The target is ubiquitin-related modifier 1 from the yeast Kluyveromyces lactis, a small protein with a ubiquitin-like fold. Its binding site mixes acidic and hydrophobic side chains, and the binder is a 119-residue nanobody, numbered sequentially along its chain.

Target sequence: MVRVIIEFLGGLDVIVKKQRQYKVDVQLDGKDEINVGDLIQWIVDNLIEHEGDVNVFLENDSIRPGILTLINDTDWELEGEKEYVLEDGDVVSFTSTLHGG

Starting nanobody: QLQLVESGGGLVQPGGSLRLSCEASGSTFGIILMAWYRQAPGKQRELVAWIKSDGSAKYADSVKGRFTISRDNAKNTVYLQMNSLRPEDTAIYYCAALLRIDDDKELHWGKGTPVTVSS

This is the structural model for those sequences.
Amino acid sequence: MVRVIIEFLGGLDVIVKKQRQYKVDVQLDGKDEINVGDLIQWIVDNLIEHEGDVNVFLENDSIRPGILTLINDTDWELEGEKEYVLEDGDVVSFTSTLHGG
Amino acid sequence: QLQLVESGGGLVQPGGSLRLSCEASGSTFGIILMAWYRQAPGKQRELVAWIKSDGSAKYADSVKGRFTISRDNAKNTVYLQMNSLRPEDTAIYYCAALLRIDDDKELHWGKGTPVTVSS
């Protein structure tokens, strides 16, 4: 089990009941370590209410390219992306880039 | 409004060096960090390095030990010193700034500066 803060920014909160921040305890059977990939699936299973909204968040089982993913304000590409093992108090932020104006 | 202008790109032989510069101007208030990304033909844009205002920096594994990011706060400028360049470093290099705007965080982009590493 790991306690994390999840932020849905840049308008993404609309797919998670218009709540911008979630403080959650994430636990998966048989796992002592929870990585960001596990968290993404947990978000789909627990926070995204409608199956049609999953396409706003994911593309091909991965974060949609238009979404910037930050781990403690650092682009997740520098932390190992899905493989980053979460620690208590980590802040994981998802922000949609501006769509065309 | 924030403007980011890159310079220093060009054509260089393998093993050579280049120093990229990115000058931030306009509304620089609220910048959390600055970074370099790159995009090779046919590939998605990837993060190269970032640097916070306190000087702490991190690097992609592919450039660690060869590239150095630095900043000059007096000039609102960040640099990318690229040494031991390889053909796979060929890309358009983009300066980026992560801004806090109210309760949101947005990544703003420069125009890019092309780098070609070829014999």
């Amino acid at each position: 089990m790991v306690r994390v803060i999840i932020e849905f920014l840049g308008g993404l909160d609309v797919i998670v009941k218009k709540q911008r921040q979630y403080k959650v305890d994430v636990q998966l059977d048989g796992k002592d370590e929870i990585n960001v990939g596990d968290l993404i699936q947990w978000i789909v299973d627990n926070l995204i209410e409608h199956e049609g909204d999953v396409n706003v968040f994911l593309e091909n089982d991965s974060i949609r390219p238009g979404i910037l993913t930050l781990i403690n304000d650092t682009d997740w590409e520098l932390e190992g992306e899905k493989e980053y093992v979460l620690e208590d108090g980590d802040v994981v932020s998802f922000t949609s880039t501006l769509h065309g104006g | 409004q924030l403007q980011l202008v890159e310079s220093g790109g060009g054509l260089v032989q393998p093993g050579g060096s280049l120093r990229l510069s990115c000058e931030a101007s306009g509304s620089t208030f609220g910048i959390i960090l600055m970074a370099w990304y790159r995009q090779a033909p046919g590939k998605q844009r990837e993060l190269v390095a970032w640097i916070k205002s306190d000087g702490s920096a991190k690097y992609a594994d592919s450039v660690k030990g060869r590239f150095t990011i630095s900043r000059d706060n007096a000039k609102n400028t960040v640099y990318l010193q690229m040494n031991s360049l390889r053909p796979e470093d060929t890309a358009i290099y983009y300066c980026a700034a992560l801004l806090r705007i109210d309760d949101d965080k947005e990544l703003h982009w420069g125009k890019g500066t092309p780098v070609t590493v070829s014999s």

The site takes in the target's strand residues Glu7, Leu9, Leu68, Leu70, Ser93 and Thr95, the Asn72–Asp75 loop, helical Glu77–Glu79, and loop residues Gly10, Arg20 and Gly101. All structures and binding effects here are computed predictions, not measurements. Each variant is made from and compared with the best design so far, called the template.

The first variant carries L33R in CDR1 and D104W in CDR3, and its predicted binding is weaker. In the template, Leu33 only grazes target Asp73, while Asp104 forms a salt bridge with target Arg20. Tryptophan cannot keep that charge pair, which may contribute, but the variant has no reliable pose to confirm it.

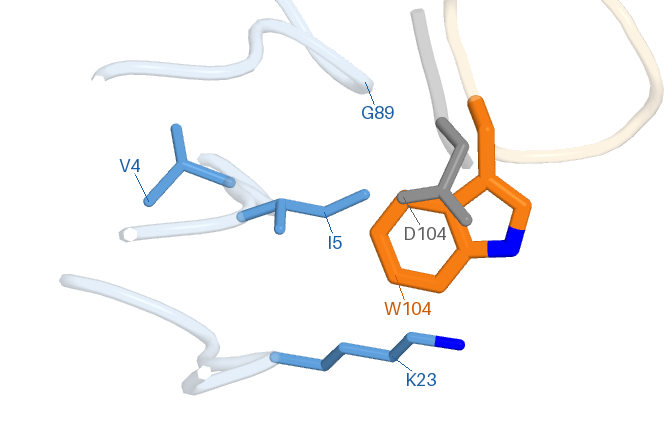
D104W with target Val4, Ile5, Lys23 and Gly89, the template laid onto the variant's pose (old side chain gray, new orange, target blue). Throughout, dashed lines are the polar contacts of just the one model drawn; a bond that most other predictions lack is treated as absent in the text.

The CDR3 mutations K105R and E106D are together predicted to impair binding. Template Lys105 pairs with target Glu7 and Asp73 and rests on target Leu9, whereas Glu106 hardly reaches the target. Both charges are preserved, so side-chain length or shape may matter, although the new complex is too uncertain to interpret.

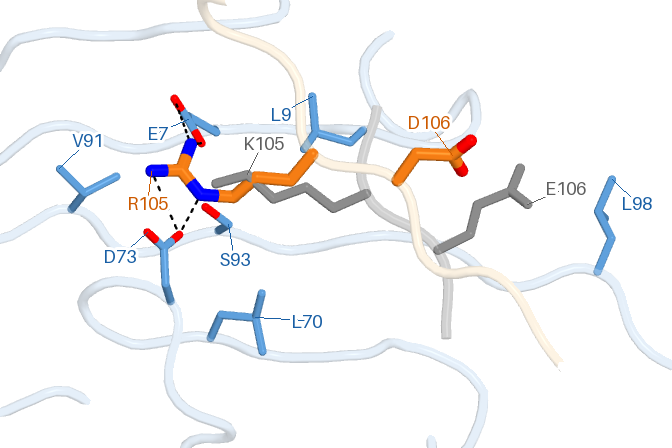
K105R and E106D, with target residues including Glu7, Leu9, Leu70 and Asp73.

With M34D in CDR1 and K52H in CDR2, predicted binding is essentially unchanged, and the template stays. Position 34 has no lasting target contact in either form. Lys52 only brushes target Asn72, while His52 lies against target Asp73 and hydrogen-bonds to Thr74. Framework Arg45 also reaches target His99, but Trp50 leaves target Thr74, and the exchange brings no clear advantage.

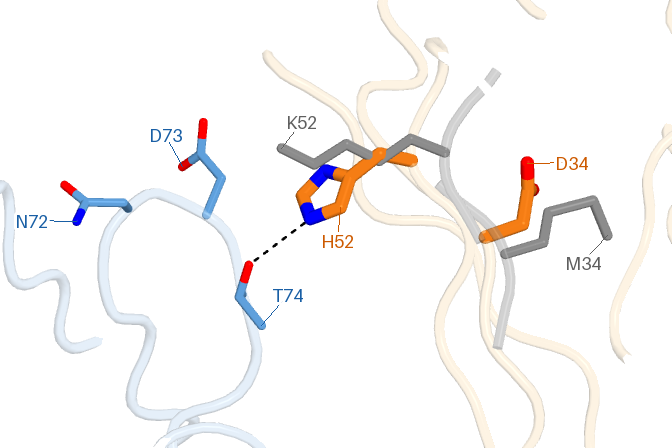
K52H and M34D, with target Asn72, Asp73 and Thr74.

Combining W50I in CDR2 with D104M reduces predicted binding. The mutations remove an aromatic ring that covers target Thr74 and Leu78, along with the acidic partner of target Arg20. Either loss could be responsible, and the model cannot place this variant with confidence.

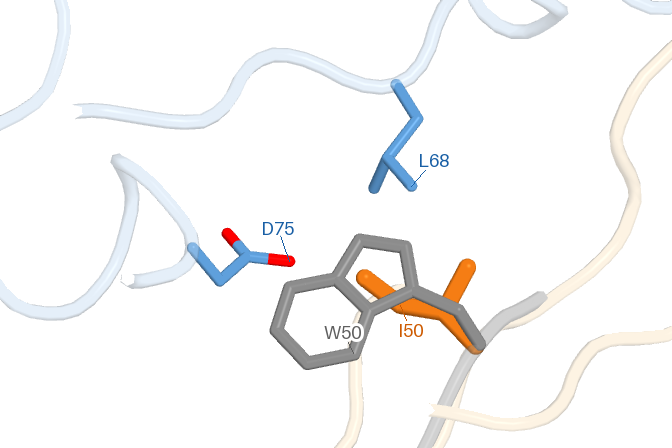
W50I with target Leu68 and Asp75, the template laid onto the variant's pose.

When L33G is paired with D102Y in CDR3, predicted affinity rises sharply, and this variant becomes the template. Neither Gly33 nor Tyr102 contacts the target steadily, so direct contacts do not explain the gain. Elsewhere, Lys52 now hydrogen-bonds to the backbone of target Asn72 and Lys58 leans on target Glu79, while Trp50 leaves target Leu78. Removing the leucine may let the target loop settle closer, but the two mutations cannot be separated.

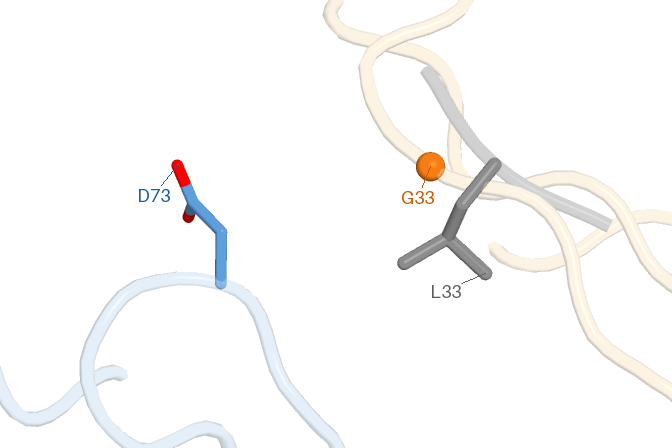
L33G beside target Asp73.

Y102S with K105Y makes predicted binding much weaker. Template Lys105 forms salt bridges with target Glu7 and Asp73, lies along Leu9 and Leu70, and hydrogen-bonds to Ser93. Tyr105 fills the same patch and hydrogen-bonds to target Asp73 and Ser93, but has no charge. Binder Arg100 takes over target Glu7, while framework Tyr37 and Leu47 lose target Asp75 and Glu77, respectively. Position 102 still has no steady contact, though an indirect effect is possible.

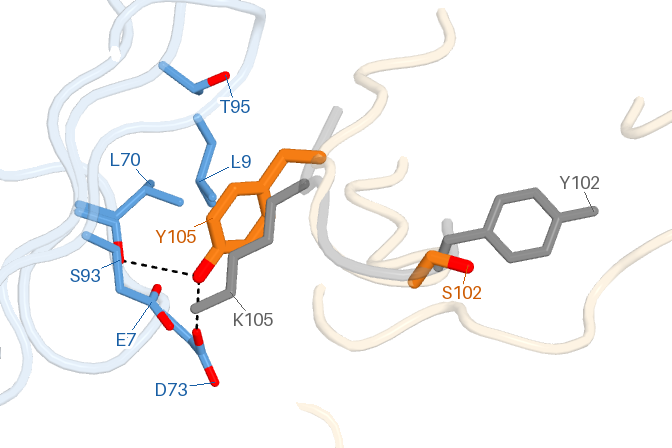
K105Y and Y102S, with target Glu7, Leu9, Leu70, Asp73, Ser93 and Thr95.

The variant with K52M and the CDR3 mutation D103W is less likely to bind, by the model. Met52 trades the hydrogen bond to target Asn72 for packing against Asp73. Trp103 still touches target Arg20 but lacks the salt bridge and backbone hydrogen bond that Asp103 makes there. Losing these polar interactions may be costly in this template, although neither mutation is tested alone.

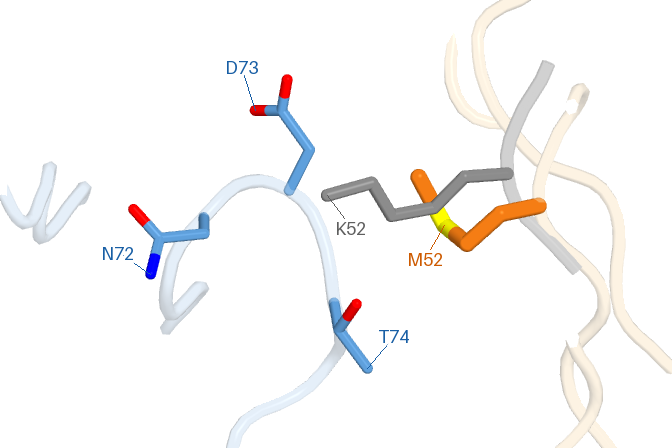
K52M with target Asn72, Asp73 and Thr74.

With I32N in CDR1 and L98R in CDR3, predicted affinity falls steeply. Binder Ile32 and Leu98 both sit against target Asp73, and the leucine also meets target Leu70. No dependable pose emerges for the variant. One possibility is that a long, charged arginine fits poorly where two leucines meet across the interface.

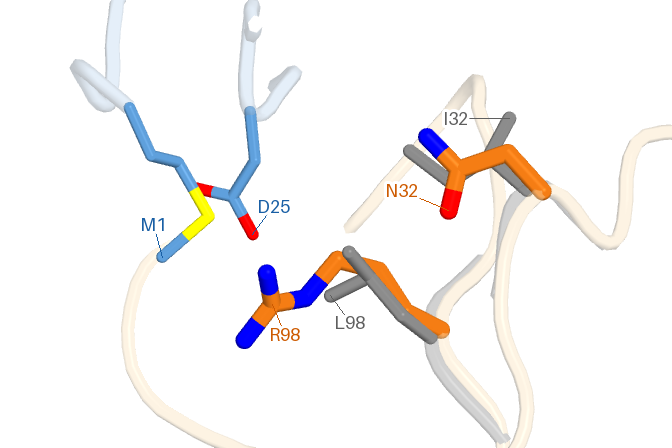
L98R and I32N with target Met1 and Asp25, the template laid onto the variant's pose.

W50G and D103E together greatly reduce predicted binding. Trp50 spreads over target Leu70, Thr74 and Asp75 and hydrogen-bonds to the backbone of Asp73, whereas Gly50 has only a glancing contact with target Leu78. Glu103 keeps the salt bridge and backbone hydrogen bond to target Arg20. The missing indole ring is therefore the likelier cause, in line with the earlier W50I variant.

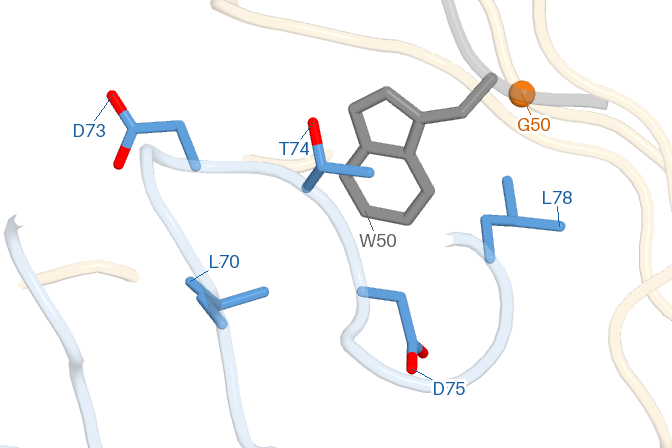
W50G with target Leu70, Asp73, Thr74, Asp75 and Leu78.

For K105R combined with L107I, also in CDR3, predicted binding is far weaker. Arg105 retains the salt bridges to target Glu7 and Asp73 but loses the hydrogen bonds to Ser93 and Thr95. Ile107 gives up the leucine's contact with target Leu68, and binder Leu98 parts from target Asp73. Conserving charge and hydrophobicity appears insufficient when the side chains change shape.

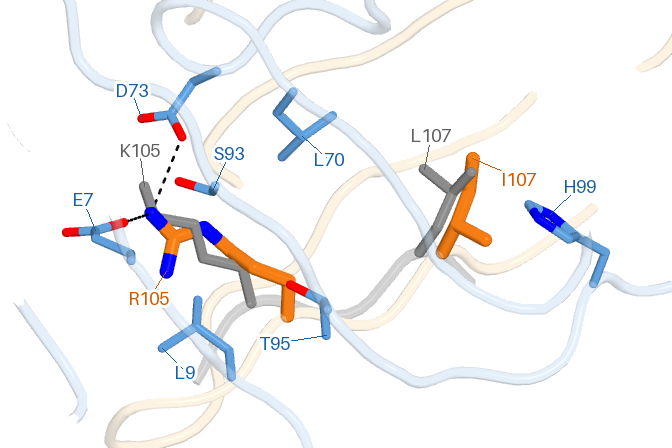
K105R and L107I, with target residues including Glu7, Asp73, Ser93, Thr95 and His99.

K105Y with L107I is predicted to impair binding severely. Tyr105 again covers target Leu9, Leu70, Ser93 and Thr95 without the lysine's salt bridges, and Ile107 only skims target Leu68. As in the earlier tyrosine variant, the framework loses its links to target Asp75 and Glu77. That shared pattern suggests the ring shifts how this template sits on the target.

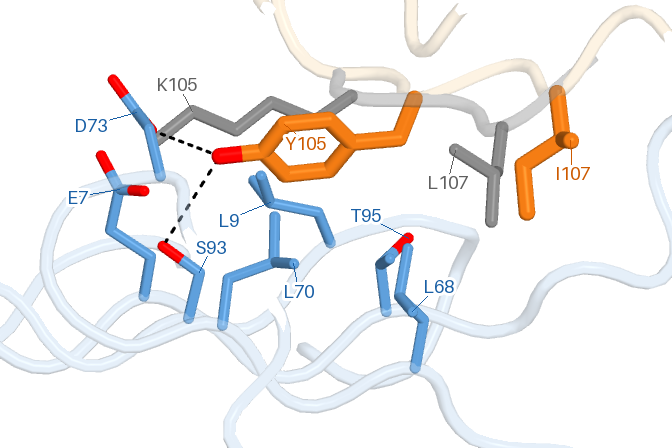
K105Y and L107I, with target residues including Glu7, Leu9, Leu68, Leu70 and Asp73.

A variant bearing K58H in CDR2 and L98M is much less likely to bind, by the model. Lys58 lies across target Leu78 and forms a salt bridge with Glu79, while binder Leu98 meets target Leu70 and Asp73. A shorter, mostly neutral histidine would be a poor substitute in that salt bridge, but the variant's pose is unresolved and the methionine may also contribute.

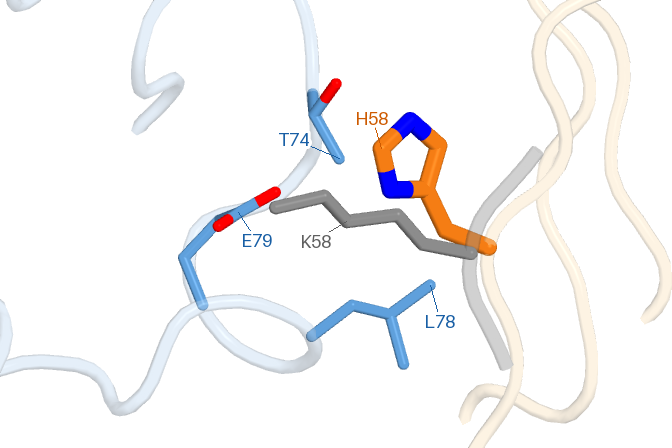
K58H with target Thr74, Leu78 and Glu79.

With K52L and E106S, predicted binding is slightly improved, and both mutations enter the template. Leu52 rests against target Asp73 in place of the lysine's hydrogen bond to target Asn72. Position 106 has no steady contact before or after, and Tyr37 loses its hydrogen bond to target Asp75. Leucine may fit the loop a little better, but methionine makes a similar contact, so the small gain is not clearly explained.

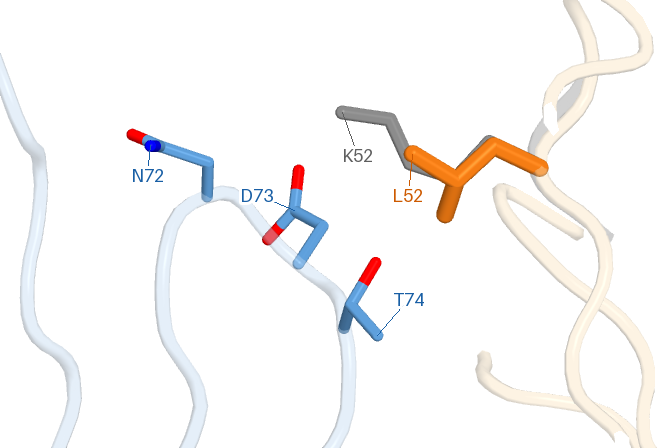
K52L with target Asn72, Asp73 and Thr74.

K58R plus D103W leaves predicted affinity about level, and neither is kept. Arg58 reproduces the lysine's packing on target Thr74 and Leu78 and its salt bridge with Glu79. In this template Asp103 merely lies against target Arg20, as Trp103 also does. Having no salt bridge to lose may be why tryptophan is tolerated here, unlike in its earlier pairing with K52M.

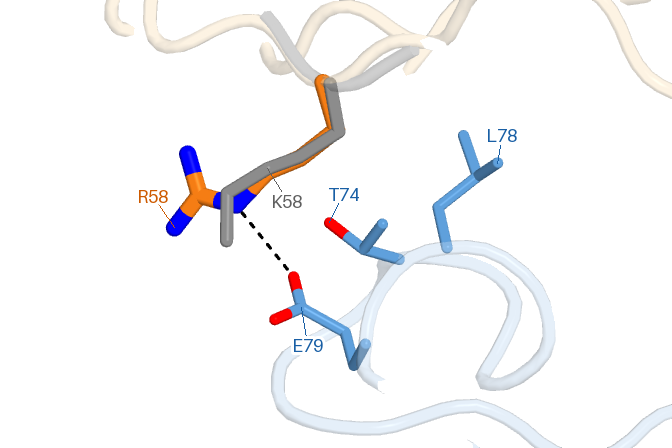
K58R with target Thr74, Leu78 and Glu79.

I32R together with K105Y makes predicted binding stronger, and the variant becomes the template. Arg32 keeps the packing against target Asp73 and adds a salt bridge to it. Tyr105 gives up the lysine's charge pairs, covers target Leu9, Leu70 and Thr95, and hydrogen-bonds to Asp73. Binder Asp103 also gains contact with target Leu9. Plausibly, Arg32 supplies the positive partner for target Asp73 that both earlier tyrosine variants lack. Those variants also carry Y102S or L107I, however, so this compensation remains an inference.

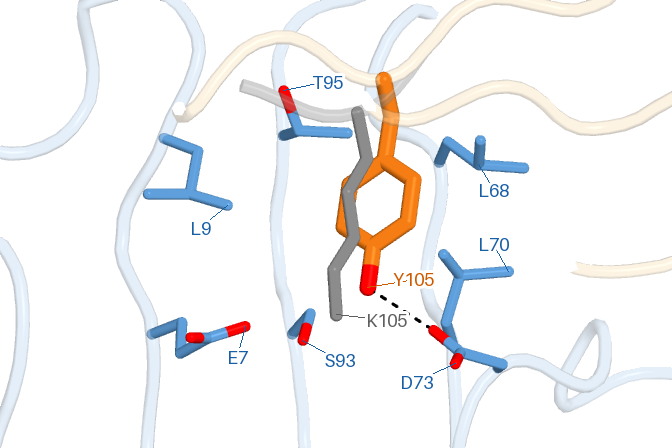
K105Y with target residues including Glu7, Leu9, Leu70, Asp73 and Thr95.

On introducing L52H and L107N, predicted affinity falls sharply. His52 barely reaches target Asp73, where the leucine packs, and Trp50 loses its hold on target Leu70 and Asp73 while gaining contacts with Thr74 and Leu78. Position 107 touches the target only lightly in either form. The rearranged tryptophan may explain the drop, but histidine at 52 is tolerated in an earlier variant, so Asn107 may well share the blame.

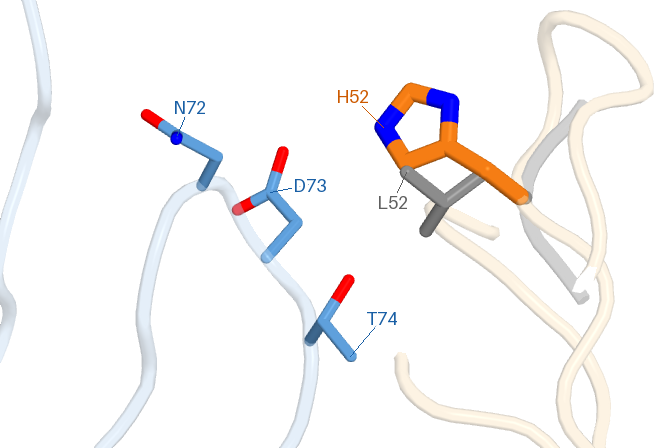
L52H with target Asn72, Asp73 and Thr74.

The reversion R32I, combined with K58H, strongly reduces predicted binding. Ile32 still touches target Asp73 and His58 hydrogen-bonds to target Thr74 and Glu79, but the salt bridge at each position disappears. Binder Leu98 also loses target Leu70 and Asp73. The result fits a preference for positive partners at both acidic residues, without showing which matters more.

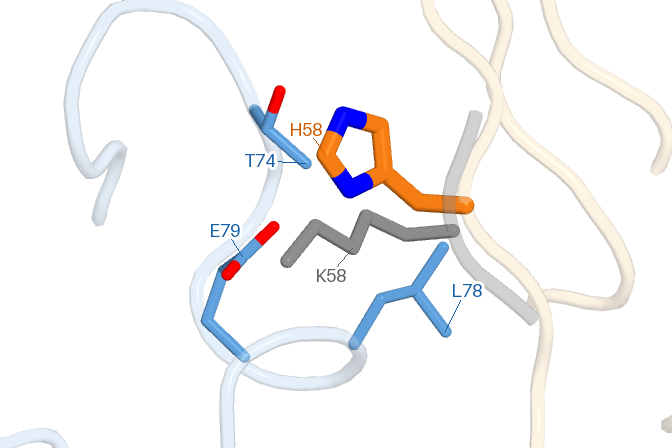
K58H with target Thr74, Leu78 and Glu79.

L52N with the reversion Y105K gives much weaker predicted binding. Asn52 hydrogen-bonds to target Thr74 instead of lying against Asp73. Lys105 regains its salt bridges with target Glu7 and Asp73 but lacks the ring's packing on Leu70 and Thr95, and binder Arg100 loses target Glu7. Hydrogen bonds recovered elsewhere do not compensate, which suggests that packing is worth more here than another positive charge once Arg32 is present.

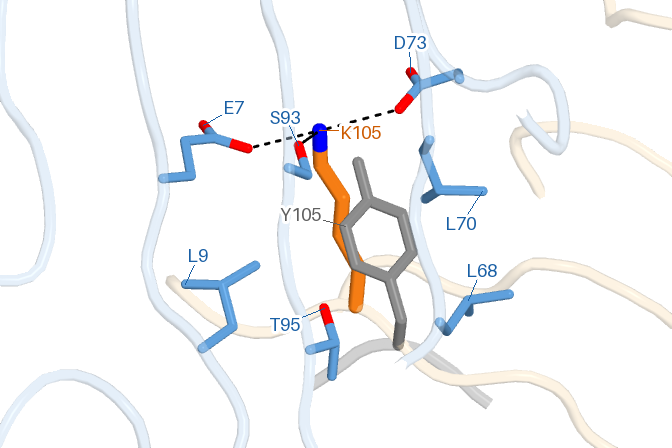
Y105K with target residues including Glu7, Leu9, Leu70, Asp73 and Ser93.

The best design overall carries I32R, L33G, K52L, D102Y, K105Y and E106S. Its predicted binding is far stronger than that of the starting nanobody, and its interface is modeled with confidence.

Final nanobody: QLQLVESGGGLVQPGGSLRLSCEASGSTFGIRGMAWYRQAPGKQRELVAWILSDGSAKYADSVKGRFTISRDNAKNTVYLQMNSLRPEDTAIYYCAALLRIYDDYSLHWGKGTPVTVSS

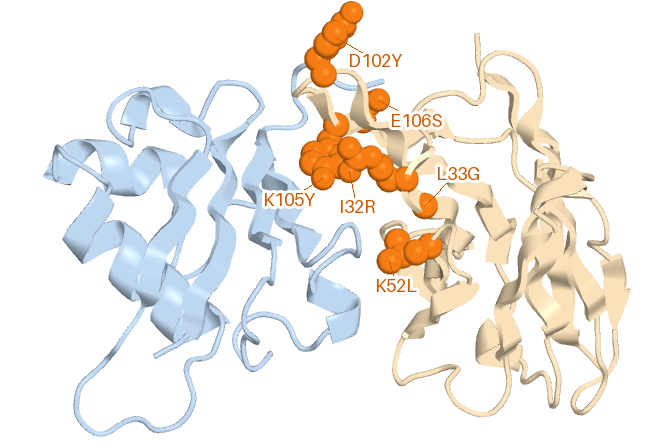
The final complex, with the target pale blue, the binder pale orange and side chains that differ from the start as orange spheres.

The predictions favor a binder that surrounds target Asp73 and covers the neighboring hydrophobic strand surface. On the binder, that means a positive side chain at 32, tryptophan at 50 across the target loop, and leucines at 52 and 98. Tyrosine at 105 covers target Leu9, Leu70 and Thr95, but is favored only alongside Arg32; otherwise the designs with lysine fare best. Gly33 and Tyr102 jointly bring the largest predicted gain, despite making no steady contact.

Around this center, the favored design matches charges: a long, positive side chain at 58 faces target Glu79, Arg100 faces target Glu7, and Asp103 faces target Arg20. Framework Leu47 adds packing against target Asp75, Glu77 and Leu78. The predictions argue against shrinking binder Trp50, placing histidine at 58 or arginine at 33 or 105, and replacing binder Leu98, Asp104 or Leu107. Because every mutation is tested with a partner, these preferences are firmest where different pairings agree.